The target is a glyoxalase-like domain-containing protein from Virgisporangium.

Target sequence: MDEIGEWVVIAEARRPSDARSDALNWFTEAGFTLNPQPGRAGFGVEGVDDEQIRVDALFNGTWWRVSLRRDAMP

Starting nanobody, numbered sequentially along the chain: QVQLQESGGGLVQPGGSLRLSCAASGSNLNIIFMGWYRQTPGNQRELVATIASNGITNYADSLKGRFTISRENAENTVYLQMNSLKPEDTAIYYCKYSILTPSNYLKDYWGQGTQVTVSS

All structures here, and every call on whether a change helps or hurts binding, are computed rather than measured.

K96R/N104A/L106I vs. the starting nanobody, our first template: a large predicted binding advantage to the template. All three positions are in CDR3. K96 forms a salt bridge with target E29, N104 lies against target V8, and L106 covers target V8, I10 and W26. The mutant cannot be placed reliably on the target. Since arginine keeps the charge and isoleucine the hydrophobicity, exact shape may matter here, though shortening N104 could also be responsible.

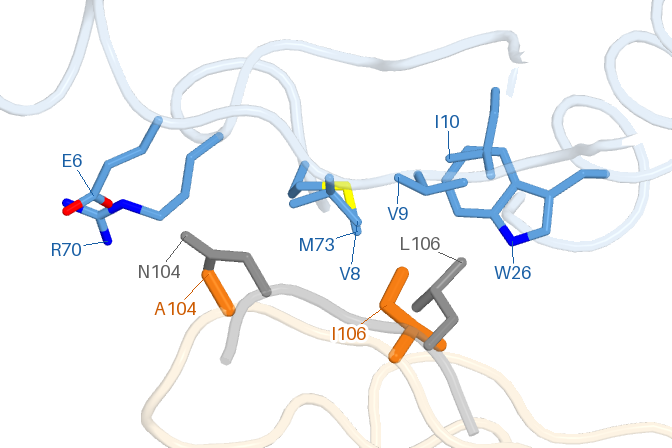
L106I and N104A overlaid on the template pose near target V8, I10 and W26, with old side chains gray, new ones orange and target residues blue. Here and below, any dashes link polar atoms that lie close in one sampled model; the discussion ignores those that don't recur across predictions.

Put simply, N30D/F33M is predicted to make this binder stick far less tightly. In CDR1, N30 has no consistent partner, while F33 rests against target E29 and A30. No dependable binding mode emerges for the mutant. Trading a flat ring for flexible methionine is the likelier cause, but the new negative charge may contribute.

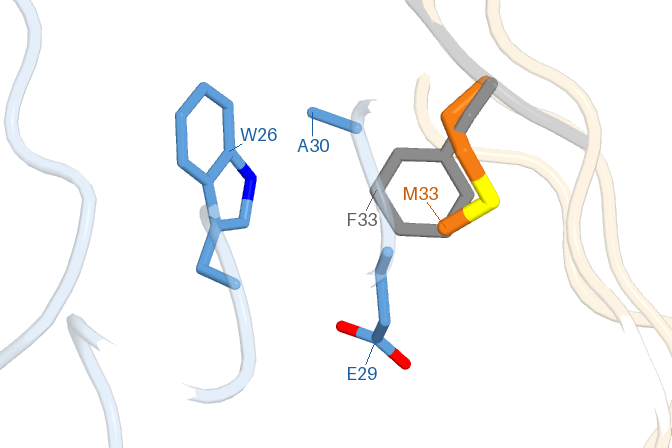
F33M overlaid on the template pose beside target W26, E29 and A30.

If S98A/T101R/K107T goes ahead, the template is expected to be outperformed as a binder. Of these CDR3 residues, only S98 reaches the target, grazing W26, and none of the replacements holds a contact. Elsewhere, binder I32 gains packing against target W26. Removing a hydroxyl beside that ring may let the hydrophobic surfaces settle together, but no single change can be credited. This mutant becomes the template.

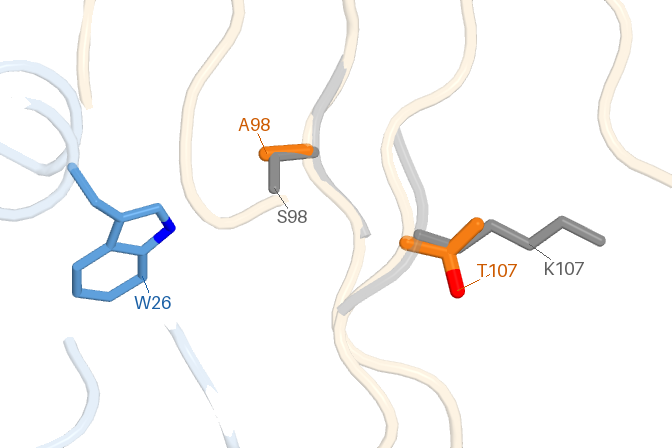
S98A and K107T, shown with target W26.

Next is F33P/L100V/L106R. Predicted verdict: a large loss. In the template, F33 meets target W26, E29 and A30, while CDR3 residues L100 and L106 sit against target V8 and the I10/W26 pair, respectively. The mutant's position on the target is uncertain. Proline removes the ring, valine shortens the reach and arginine brings charge to a nonpolar patch, so any of them could spoil the packing.

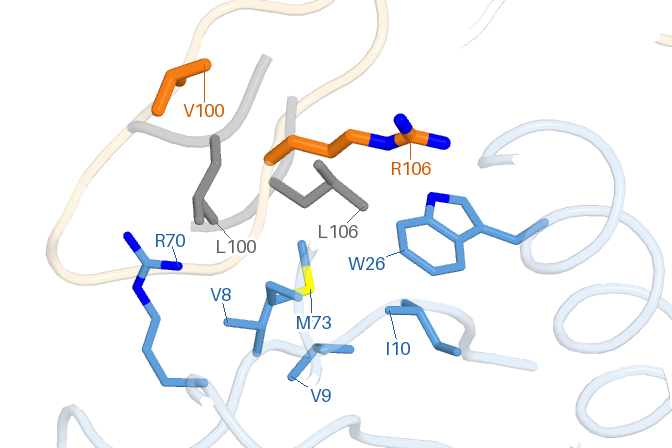
L106R and L100V overlaid on the template pose near target V8, I10 and W26.

N54Q/N58Q/K96Q vs. the template: in modelled binding, the template is far ahead. Binder N54, in CDR2, brushes target G31, N58 leans on target T28, and K96 pairs with target E29. The mutant has no well-defined placement. Neutral glutamine cannot keep the salt bridge, and lengthening both asparagines may push their amides out of position.

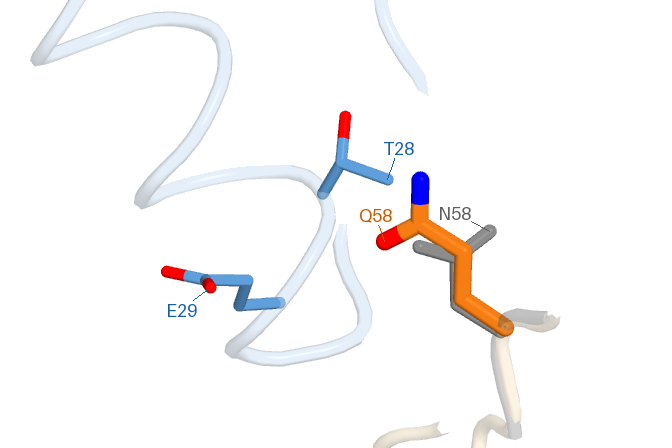
N58Q overlaid on the template pose beside target T28 and E29.

In short, T50N/S53Y gives a much weaker predicted grip on the target. In CDR2, T50 sits against target E29 and S53 only skims target P74. The mutant's contacts cannot be established with confidence. Both replacements are larger, so crowding is plausible, as is a cost from losing the threonine hydroxyl, which hydrogen-bonds to the target E29 backbone in the starting design.

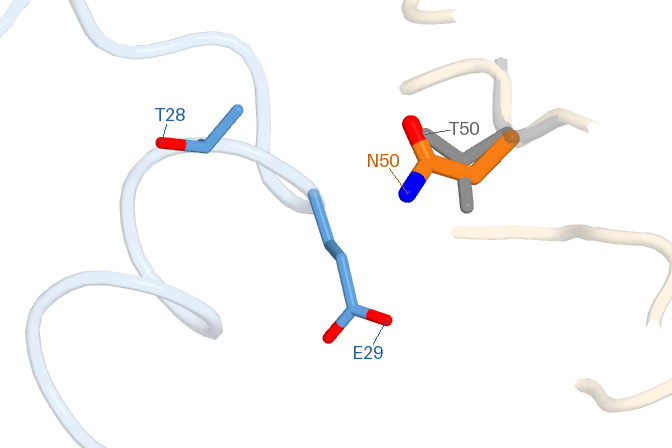
T50N overlaid on the template pose next to target T28 and E29.

If N30D/M34A/A52G is made, the template is predicted to remain much the better binder. Here N30 lightly touches target R70, M34 in CDR1 has no regular contact, and A52 in CDR2 nestles against target A30. The mutant yields no trustworthy complex. Glycine removes the contacting methyl and loosens the loop, while alanine at 34 may leave CDR1 less well supported. Any attraction between the new aspartate and target R70 appears insufficient to compensate.

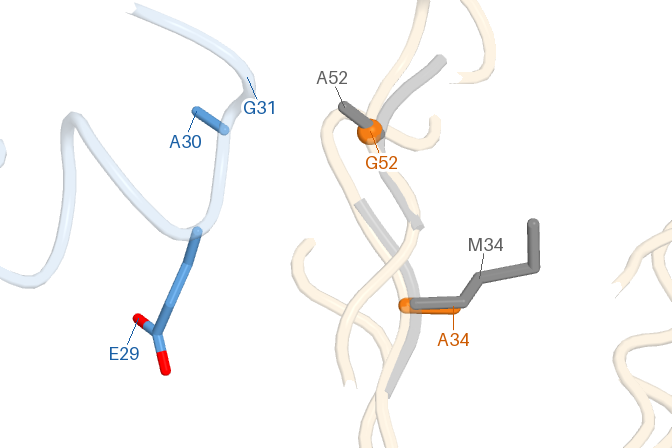
A52G and M34A overlaid on the template pose near target E29, A30 and G31.

Next is T50V/N54H/L100I. Computed verdict: a large loss. The template has T50 against target E29, N54 just reaching target G31 and L100 against target V8, whereas the mutant finds no convincing fit. Valine is about the size of threonine but lacks its hydroxyl, and isoleucine branches closer to the backbone than leucine. Preserving volume may therefore not be enough, although the bulkier histidine is also a suspect.

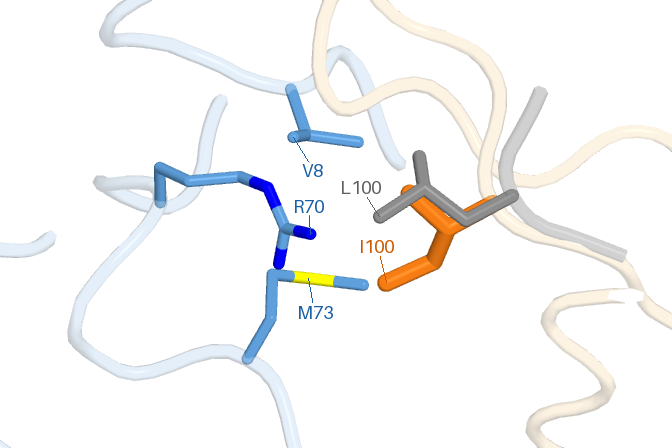
L100I overlaid on the template pose among target V8, R70 and M73.

F33E/N54K/L106I vs. the template: predicted binding strongly favors the template. The changes replace F33 against target W26, E29 and A30, N54 at the edge of target G31, and L106 against target I10 and W26. Where the mutant would sit is unclear. Glutamate at 33 looks especially unsuitable, because it removes aromatic packing and puts a negative charge near target E29, but its effect is not isolated.

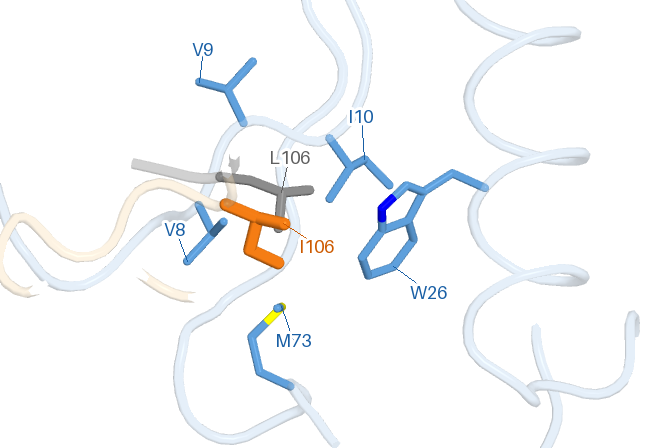
L106I overlaid on the template pose near target V8, I10 and W26.

Put simply, N28I/Y105R is predicted to make this binder stick more tightly. Neither position 28 in CDR1 nor position 105 in CDR3 keeps a contact with the target, before or after, so the contacts do not explain the gain. An indirect effect on loop shape is possible. Both changes are carried into the template.

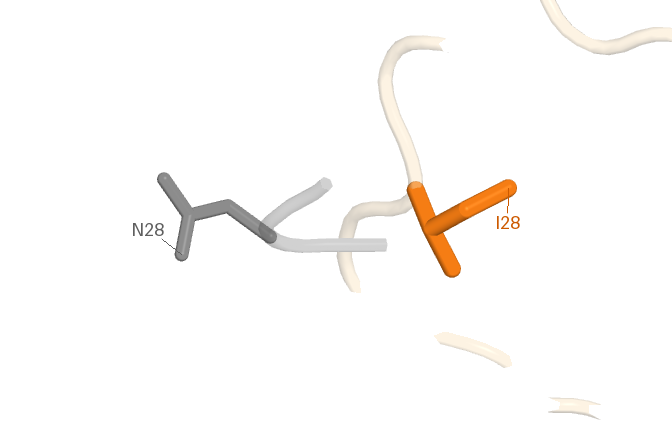
N28I, with the previous binder overlaid on the new pose and no target residue near enough to draw.

If T50R/N54I/L106P goes ahead, the template is expected to be the better binder by far. T50 adjoins target E29, N54 grazes target G31, and L106 spans target V8, I10 and W26. The mutant cannot be positioned with any certainty. Arginine could in principle pair with target E29 but may be too long for this spot. Proline probably sacrifices leucine's packing while constraining the CDR3 backbone.

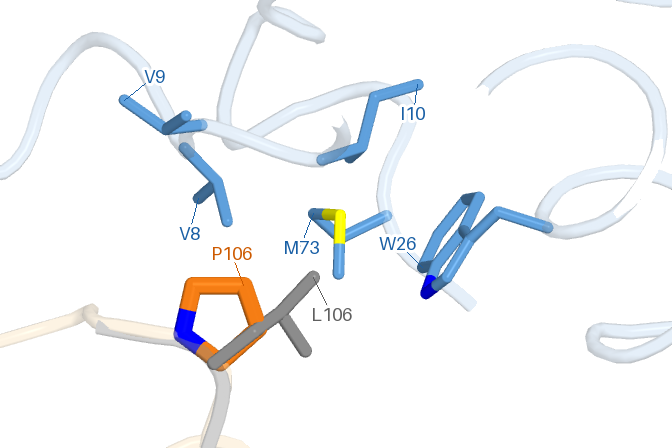
L106P overlaid on the template pose beside target V8, I10 and W26.

Next is M34S/T50S/I56V. Predicted verdict: a gain. Each side chain shrinks, yet S50 still lies against target E29 and V56, in CDR2, still covers target G31. Position 34 stays without a regular partner, and binder L106 loses its contact with target V8. These contacts offer no clear explanation, though a slimmer CDR2 may sit more comfortably against the end of the target helix. The template takes all three changes.

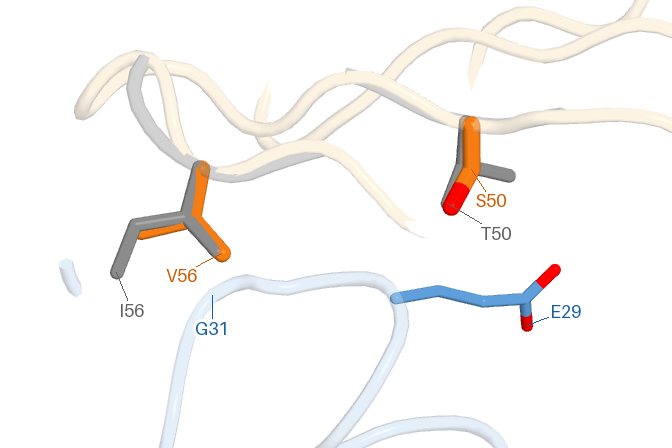
T50S and I56V, shown with target E29 and G31.

N30R/V56I/N58R vs. the template: a large computed binding advantage to the template. Where N30 only brushes target R70, R30 hydrogen-bonds to the target P74 backbone but brings its positive charge close to that of R70. I56 covers target G31 as valine does. R58 stays against target T28 but loses asparagine's hydrogen bond to its backbone. Elsewhere, binder S50 loses its packing with target E29, and binder N104 its bond to the target G5 backbone. Repulsion and these lost contacts probably outweigh the new bond.

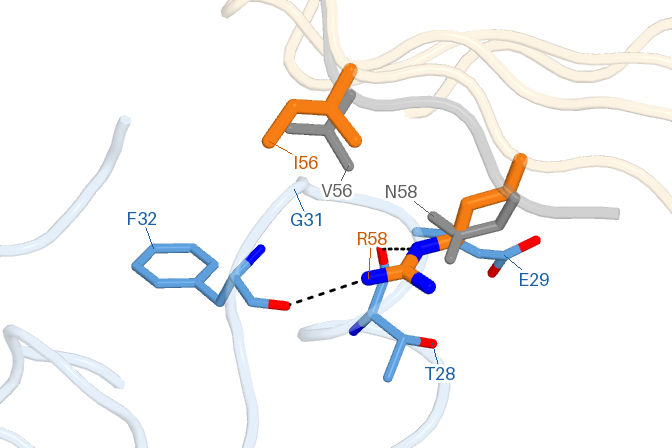
N58R and V56I, shown with target T28, E29, G31 and F32.

In short, N104V/L106V makes the modelled binder hold on far less tightly. In the template, N104 lies against target G5 and R70, hydrogen-bonding to the G5 backbone and to R70. V104 has no side-chain amide and instead makes a backbone-to-backbone bond with target V9. Leucine's packing against target I10 and W26 gives way to glancing contacts of V106 with target V8, V9, W26 and M73. Binder R105 gains a salt bridge with target E12 but nears the like charge of target R65, and binder N54 loses its bond to the target G31 backbone. This suggests that CDR3 shifts into a poorer arrangement.

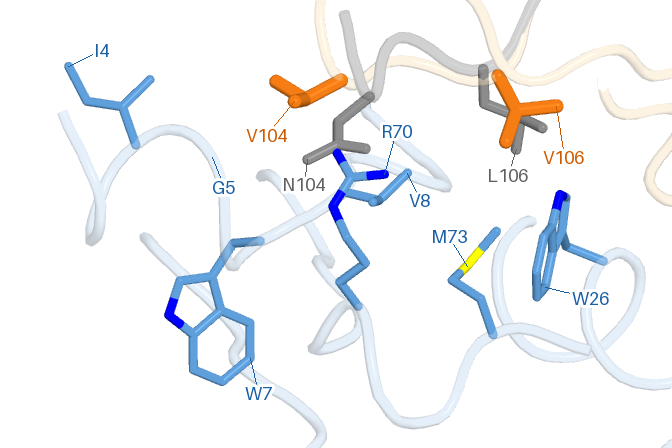
N104V and L106V, shown with target G5, V8, W26, R70 and M73.

If N54I/N58A/L100Y is made, the template is predicted to stay far ahead as a binder. N54 and N58 hydrogen-bond to the target backbone at G31 and T28, respectively, and L100 fits among target V8, R70 and M73. No reliable arrangement is found for the mutant. Isoleucine and alanine side chains cannot make those bonds, and tyrosine may be too large for the leucine's site.

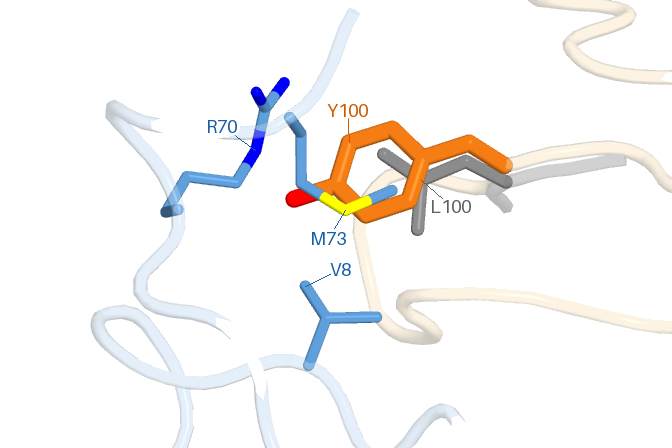
L100Y overlaid on the template pose among target V8, R70 and M73.

Next is N30M/L100I/L106F. Modelled verdict: a large loss. N30 has only a marginal contact with target R70, but L100 engages target V8, R70 and M73, and L106 engages target I10 and W26. The mutant's placement is too uncertain to assign contacts. Both leucine replacements remain hydrophobic, which hints that this surface is selective about shape, although methionine at 30 may share the blame.

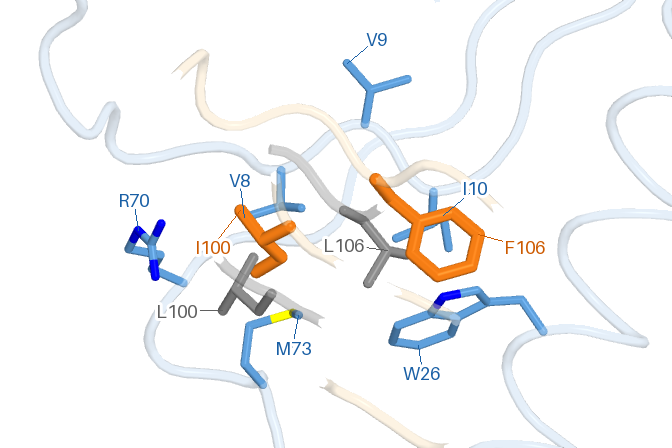
L106F and L100I, shown with target V8, I10, W26, R70 and M73.

F33L/S50Y vs. the template: the template leads by a wide margin in predicted binding. F33 lies across target W26, E29 and A30, and S50 also meets E29. The mutant settles into no clear binding mode. Leucine lacks the broad face of phenylalanine, and a tyrosine ring probably overfills the space that serine occupies.

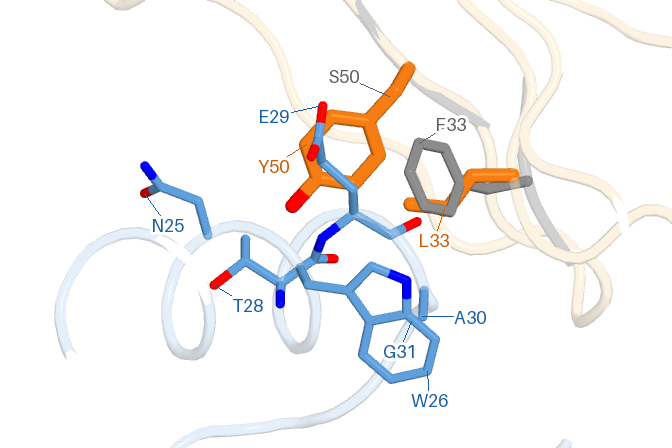
F33L and S50Y overlaid on the template pose near target W26, T28, E29 and A30.

The best design overall is the template that combines S98A/T101R/K107T, N28I/Y105R and M34S/T50S/I56V. It is predicted to bind far better than the starting nanobody, and its interface is modelled with confidence.

Final sequence: QVQLQESGGGLVQPGGSLRLSCAASGSILNIIFSGWYRQTPGNQRELVASIASNGVTNYADSLKGRFTISRENAENTVYLQMNSLKPEDTAIYYCKYAILRPSNRLTDYWGQGTQVTVSS

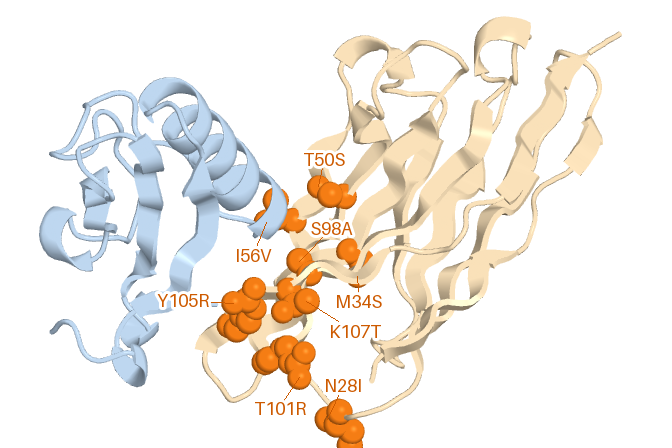
The whole final complex, with the target pale blue, the binder pale orange and side chains that differ from the start as orange spheres.

The predictions favor a binder that covers the target's nonpolar surface with closely fitting hydrophobic side chains. These are I32 against target W26, A30, M73 and P74, aromatic F33 against target W26, E29 and A30, L100 against target V8, R70 and M73, and L106 against target I10 and W26. Along target E29 to G31, they favor compact residues: a small hydroxyl side chain at binder position 50, alanine at 52 and a small branched side chain such as valine at 56.

The favored polar contacts are hydrogen bonds from binder Y37 to target E29 and from binder asparagines: N54 to the target G31 backbone, N58 to the target T28 backbone, and N104 to the target G5 backbone and R70. Binder K96 is retained too, although its early salt bridge with target E29 is not among the final contacts.

The predictions disfavor every mutant that replaces binder F33, L100, L106 or those asparagines, even conservatively, and every one that enlarges position 50. They also argue against placing like charges beside target E29 or R70. Because the changes come in groups, these preferences are inferences about individual positions. The predicted gains come from mutants that keep the main contacts, trim CDR2 side chains or alter loop residues with little direct contact with the target.